Client: How does a nanobody grip a site where exposed aromatic and aliphatic side chains lie among charges of both signs? My target is a transcription regulator PadR N-terminal domain-containing protein.

Target sequence: MSEYSLKERVQMLTSSLVYGGPMTFEQIKKLDWLKNTSEYGILFYLREAERYEWIKTKCFKGDKPNIYSATAKGRKMADARD

Starting nanobody: ELQLVESGGGLVQAGGSLTVSCAASGDTSSIRDMGWSRQAPGKERELVAEISDSGKTNYADTVKGRFTISRDNAKNTLYLQMNSLKPEDTAMYYCAALTSSSRGNATFHWGQGTQVTVSG

Predicted complex (target, then binder):
């Protein structure tokens, strides 16, 4: 059972990046509050966070992992909720 | 390029049933997980159901016991059978697929949605 809406979970993900700094997908999967969330769900949250412009994704050539980080807009969102 | 096209939406009476489908075409060989989300007017988007390429499923609590997700990997088609429909199930239903070229670079794709309206 989930007590948080999808938008609330996307906000929590953005806040994790604000306070924890940039992360790869594998690092995001290891966040305690996400340990029971599927890869599908986590990537959905990341896509929604990008759509809100709260995070940005740095992509690399080849098989280097993407890096996700909070934007200025995402930091402002996280501070307002704090 | 991967394309996802939903179909099967429509108007249905409360208590009724409806199946929506999602056909994947194009670069389908890297599809792993697929799923459904929905968004009602004035509401936030909600994850509904997901299914892995091995058939493992997960459902939102609001639809457990009423909705069934399934996929036909040979046809690259995803299904959502919706039973015991309620007016609160009224929403745009979006198909999505997770693809991966490597573990670290998974990509999420989604379709344009199909409208389900439950009156009653």
């Amino acid at each position: 059972m989930s007590e948080y809406s999808l938008k609330e979970r996307v906000q929590m993900l953005t806040s994790s990046l604000v306070y924890g700094g940039p992360m790869t997908f594998e690092q995001i999967k290891k966040l305690d509050w996400l340990k029971n969330t599927s890869e599908y769900g986590i990537l959905f949250y990341l896509r929604e966070a990008e759509r809100y412009e709260w995070i940005k994704t740095k992509c690399f050539k080849g098989d280097k992992p993407n890096i996700y980080s909070a934007t200025a807009k995402g930091r402002k969102m996280a501070d307002a909720r704090d | 390029e991967l394309q996802l096209v939903e179909s099967g939406g429509g108007l249905v009476q409360a208590g009724g049933s409806l199946t929506v489908s999602c056909a994947a075409s194009g670069d389908t060989s890297s599809i792993r997980d697929m799923g459904w989300s929905r968004q009602a007017p004035g509401k936030e988007r909600e994850l509904v159901a997901e299914i892995s390429d091995s058939g493992k499923t997960n459902y939102a609590d609001t639809v457990k016991g009423r909705f069934t997700i399934s996929r036909d990997n040979a046809k690259n088609t995803l299904y959502l059978q919706m039973n015991s429909l309620k007016p609160e199930d009224t929403a745009m239903y979006y198909c999505a697929a997770l693809t991966s070229s490597s573990r670290g670079n998974a990509t999420f794709h989604w379709g344009q949605g199909t409208q389900v309206t439950v009156s009653g």

Consultant: It must cover greasy surface without stranding charges away from water. All structures and outcomes here are computed predictions, not measurements. Numbering runs sequentially along each chain, not by an antibody scheme, and mutations are always the binder's.

Client: Is predicted binding impaired by G35→E, G104→L and F108→Y?

Consultant: Yes, impaired. In the starting CDR3, F108 rests against target Y40, L43, F44 and R47, while both glycines only graze the target. The variant cannot be placed reliably, so the cause is unclear.

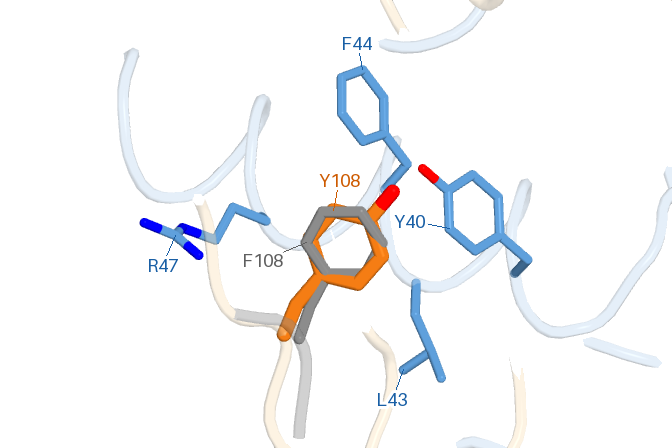
F108→Y overlaid on the earlier pose near target Y40, L43, F44 and R47, with the old side chain gray, the new orange and target residues blue. Dashes in these pictures mark polar contacts in a single prediction; the text counts only contacts that most of the models share.

Client: Is the design with D33→S, A96→P and L98→I predicted to be stronger or weaker than the start?

Consultant: Neither; it is about equivalent, so the start stays. Binder S33 largely withdraws from target Y40, but P96 makes a backbone hydrogen bond to that tyrosine and I98 leans on it, perhaps compensating.

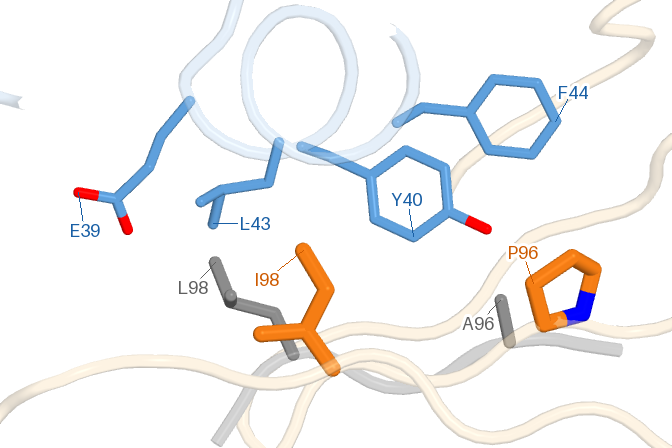
L98→I and A96→P beside target E39, Y40, L43 and F44.

Client: Would one anticipate weaker predicted binding with E50→V and F108→L?

Consultant: Yes, weaker binding is predicted. Valine cannot reproduce the side-chain hydrogen bonding of E50, which in CDR2 bonds to target S38. That may matter, but no trustworthy pose emerges to separate the mutations.

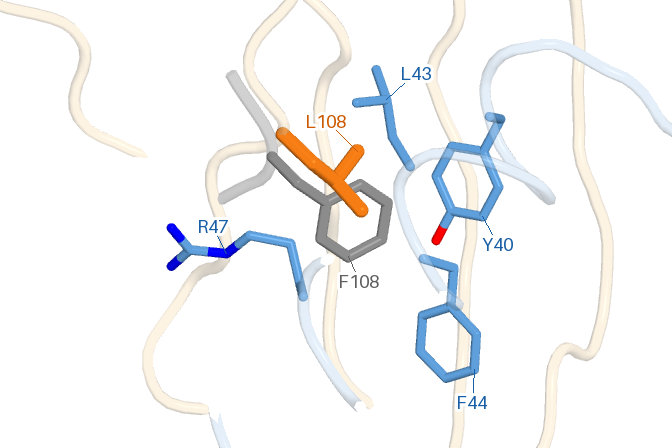
F108→L beside target Y40, L43, F44 and R47.

Client: Do L98→E, N105→Q and A106→G impair modelled binding?

Consultant: They do, so the start remains the best design so far. Binder L98 and A106 originally cover target L43, and N105 hydrogen-bonds to the backbone of target K64 and N66. A charge beside L43 could be costly, though the variant's placement is uncertain.

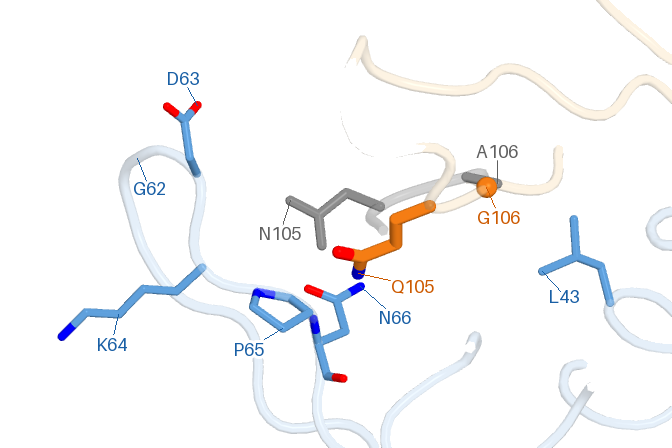
N105→Q and A106→G near target L43, K64 and N66.

Client: Which describes the prediction for E50→N with R103→S: stronger or weaker?

Consultant: Far stronger, and both carry forward. Binder N50 keeps the bond to target S38 and the contact with Y40. In CDR3, S103 settles against target D63 and K64, where arginine had no lasting contact, and binder D33 gains a hydrogen bond to the target's Y40 backbone. Shorter side chains may allow closer seating.

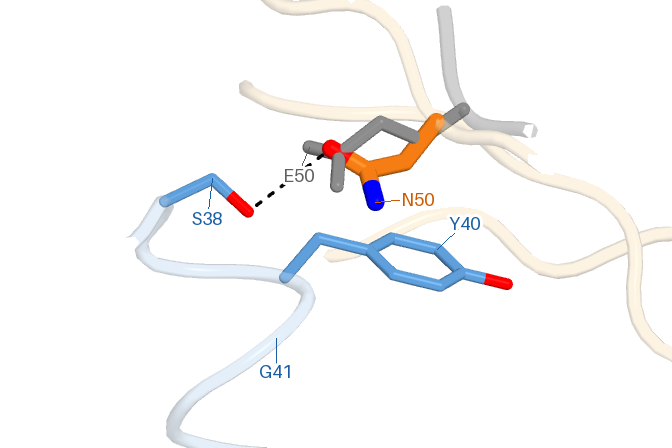
E50→N beside target S38, Y40 and G41.

Client: Should I expect G35→R, N50→S and S103→G to weaken that design?

Consultant: Yes, much weaker binding is expected. Binder G35 and N50 both adjoin target Y40, and S103 meets target D63 and K64. Arginine may crowd the tyrosine, but without a dependable pose that is conjecture.

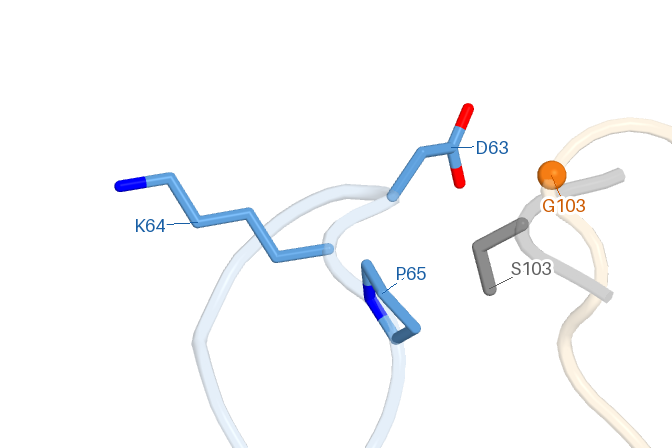
S103→G overlaid on the earlier pose near target D63, K64 and P65.

Client: Is predicted binding impaired by L98→V, S103→V and F108→L?

Consultant: Not at all; it's enhanced, and all three stay. Binder V98 adds target Y40 to its contacts, V103 holds target D63, and L108 keeps target Y40 and L43 while releasing F44 and R47. Framework W36, S37 and W110 also engage that tyrosine, suggesting that smaller CDR3 side chains let it nestle deeper.

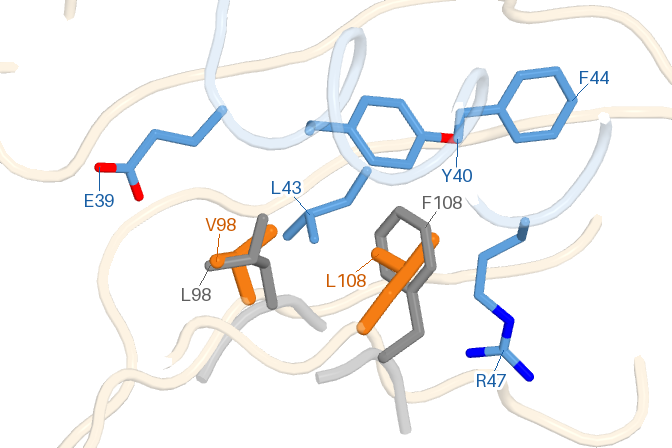
F108→L and L98→V beside target E39, Y40, L43 and F44.

Client: Do the reversions V103→S and L108→F give a stronger or weaker predicted binder?

Consultant: A far weaker one. Binder S103 still meets target D63, and F108 regains target F44 and R47, but framework W110 loses target Y40. Fit around the tyrosine may matter more than reach, although the two reversions aren't separated.

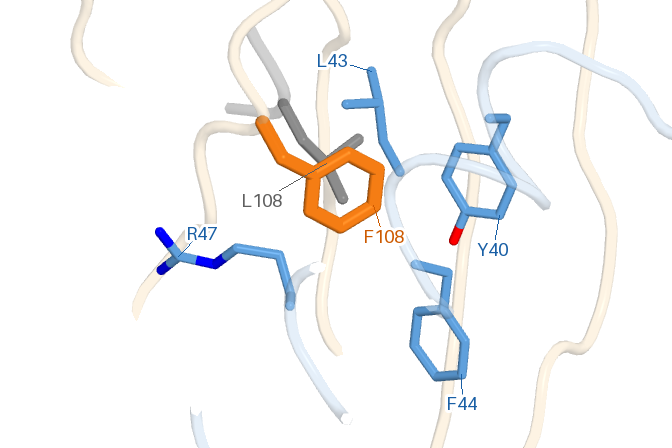
L108→F beside target Y40, L43, F44 and R47.

Client: Would one anticipate poorer modelled binding from N50→D, S100→K and S102→Y?

Consultant: No; better binding is predicted, and this becomes the best design so far. Unlike serine, K100 in CDR3 reaches target F25 and forms salt bridges with E26 and E39, despite the target's nearby K29. Binder D50 retains target S38 and Y40, while Y102 finds no stable partner. The added reach plausibly contributes.

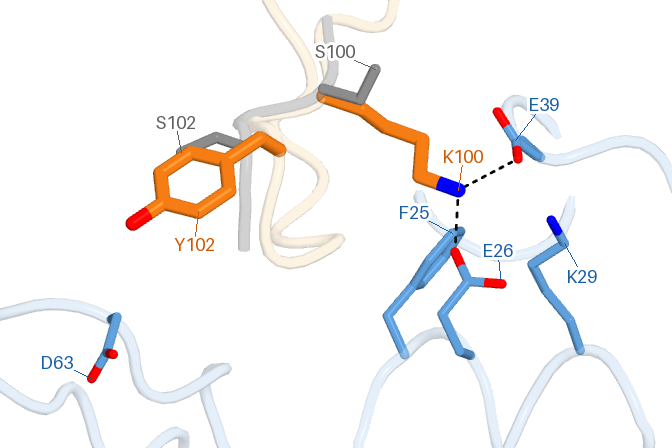
S100→K and S102→Y with target F25, E26, K29 and E39.

Client: Does computed binding suffer with R32→Y, V103→L and N105→Y?

Consultant: Yes, severely. In CDR1, Y32 forfeits arginine's salt bridge to target E39, and binder K100 loses target F25 and E26. Binder L103 and Y105 still touch the target's D63–P65 loop, so the damage may lie in those lost anchors.

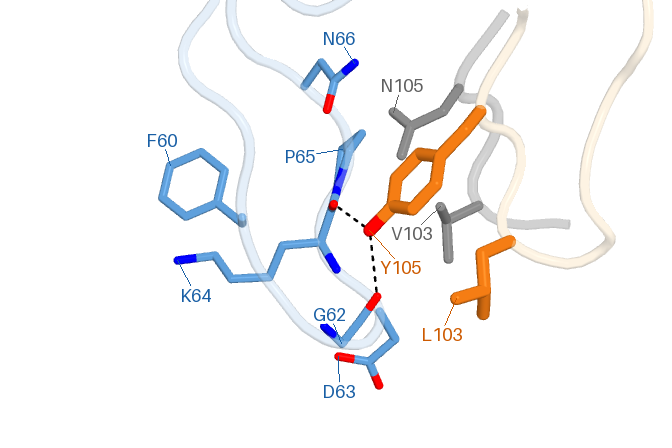
N105→Y and V103→L along target D63, K64, P65 and N66.

Client: Stronger or weaker in prediction: A96→T, V98→Y and G104→R?

Consultant: Much weaker. Binder T96 and Y98 add hydrogen bonds to target Y40 and E39 respectively, while R104 hardly engages. But position 98 leaves target Y40, and binder R32 loses its salt bridge. New polar bonds apparently don't repay that disruption.

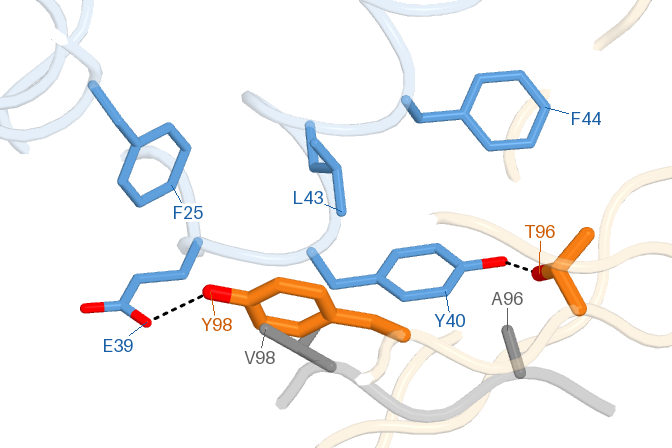
V98→Y and A96→T beside target E39, Y40 and L43.

Client: Would you expect K100→L, N105→D and A106→G to reduce binding?

Consultant: No, better binding is expected, and all three carry forward. Binder L100 keeps target F25, giving up lysine's salt bridges but also its like-charge approach to target K29. Binder D105 preserves the backbone bond to target N66, and G106 eases off target F25 and L43. Nonpolar contact may be enough at position 100.

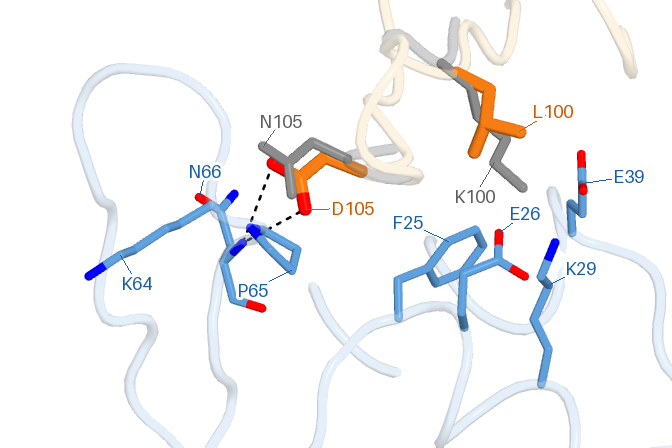
N105→D and K100→L with target F25, K29, P65 and N66.

Client: Is modelled binding impaired by R32→G, D50→E and D105→R?

Consultant: Yes, greatly. Binder E50 still bonds to target S38, and R105 bonds to target G62, K64 and N66. However, G32 abandons target E39, and framework S37 loses its backbone bond to target Y40, losses that probably outweigh the new loop bonds.

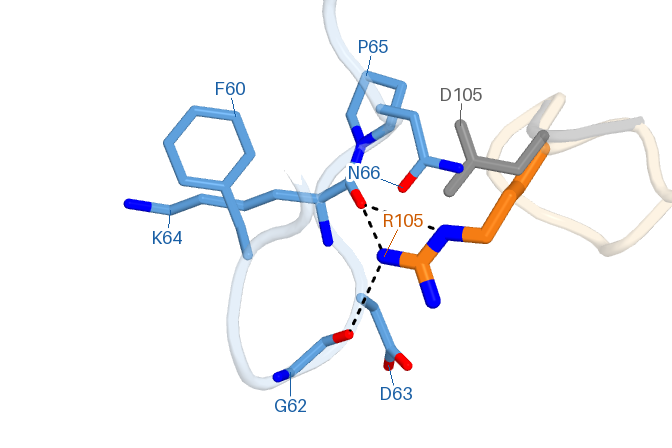
D105→R near target G62, K64 and N66.

Client: With T107→V and L108→I, is the predicted binder stronger or weaker?

Consultant: Neither; it's comparable, and these aren't adopted. Binder position 107 only brushes target L43 either way. I108 drops target F44 but still covers Y40 and L43, which may be the main job there.

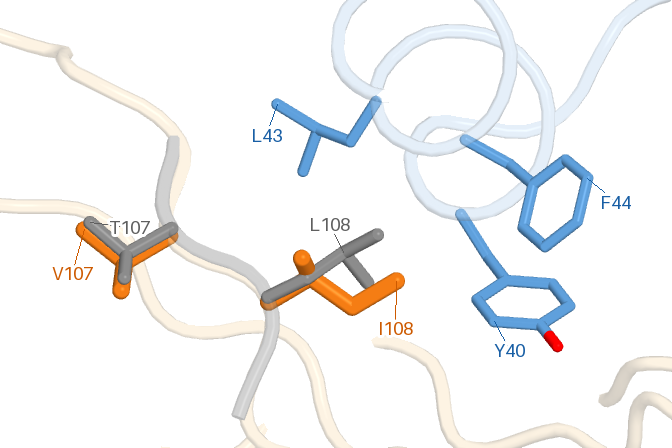
L108→I and T107→V beside target Y40, L43 and F44.

Client: Would one anticipate weaker computed binding from L100→G and G104→P?

Consultant: Yes, far weaker binding is predicted. Binder P104 gains contact with target K64 and P65, but G100 lets go of target F25, and the bond from framework S37 to target Y40 disappears. Lost nonpolar cover or a reshaped CDR3 could be responsible.

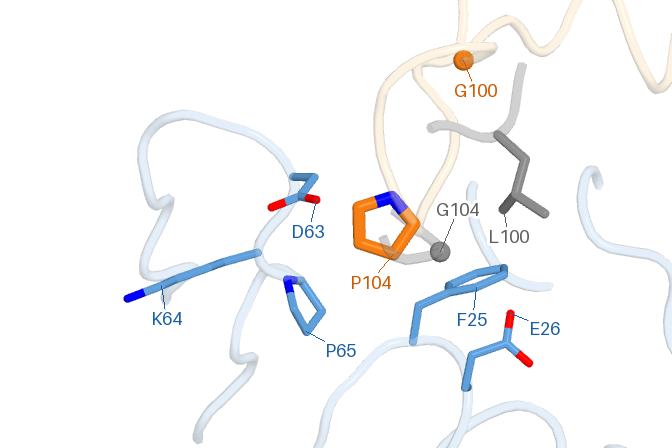
G104→P and L100→G with target F25, K64 and P65.

Client: Do D33→T, D50→H and A96→V impair predicted binding?

Consultant: Yes, sharply. Binder T33 loses aspartate's hydrogen bonds to the backbone of target E39 and Y40, and H50 loses the bond to target S38. H50 and V96 still touch the tyrosine, suggesting that packing needs polar support.

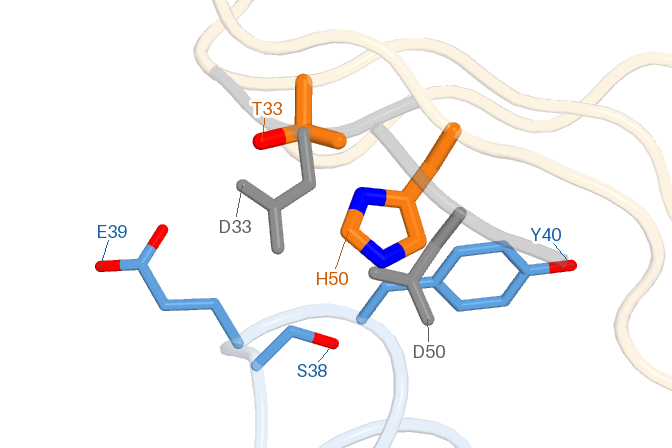
D33→T and D50→H beside target S38, E39 and Y40.

Client: Which design is best overall?

Consultant: The one carrying E50→D, L98→V, S100→L, S102→Y, R103→V, N105→D, A106→G and F108→L. It is predicted to bind far better than the start, with a confidently modelled interface.

Its sequence: ELQLVESGGGLVQAGGSLTVSCAASGDTSSIRDMGWSRQAPGKERELVADISDSGKTNYADTVKGRFTISRDNAKNTLYLQMNSLKPEDTAMYYCAAVTLSYVGDGTLHWGQGTQVTVSG

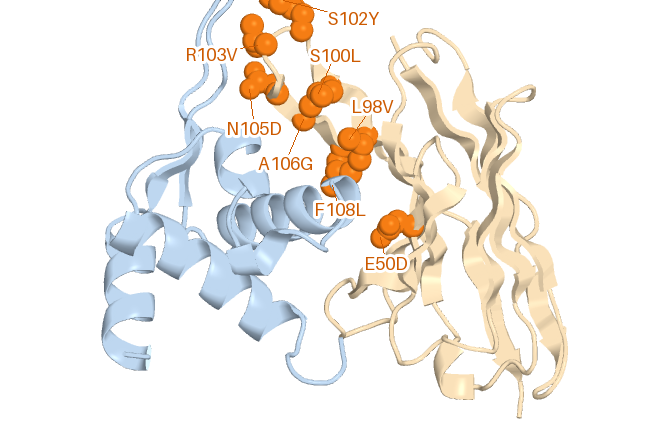
The whole final complex, with the target pale blue, the binder pale orange and side chains differing from the start as orange spheres.

Client: So what does this target want from a binder?

Consultant: The predictions favor compact nonpolar side chains at binder 96, 98 and 108 around target Y40 and L43, with framework L47 and W110 against target F44. Polar anchors surround that core: binder R32 pairs with target E39, binder D33 bonds to the target backbone, and aspartate or asparagine at 50 bonds to target S38. Farther out, they favor leucine at 100 on target F25, with valine at 103 and aspartate or asparagine at 105 along the target's D63–N66 loop.

They disfavor designs that add bulk around target Y40, remove binder R32 or D33, or strip the side chain from position 100. Because the mutations come in groups, each single-position preference remains an inference.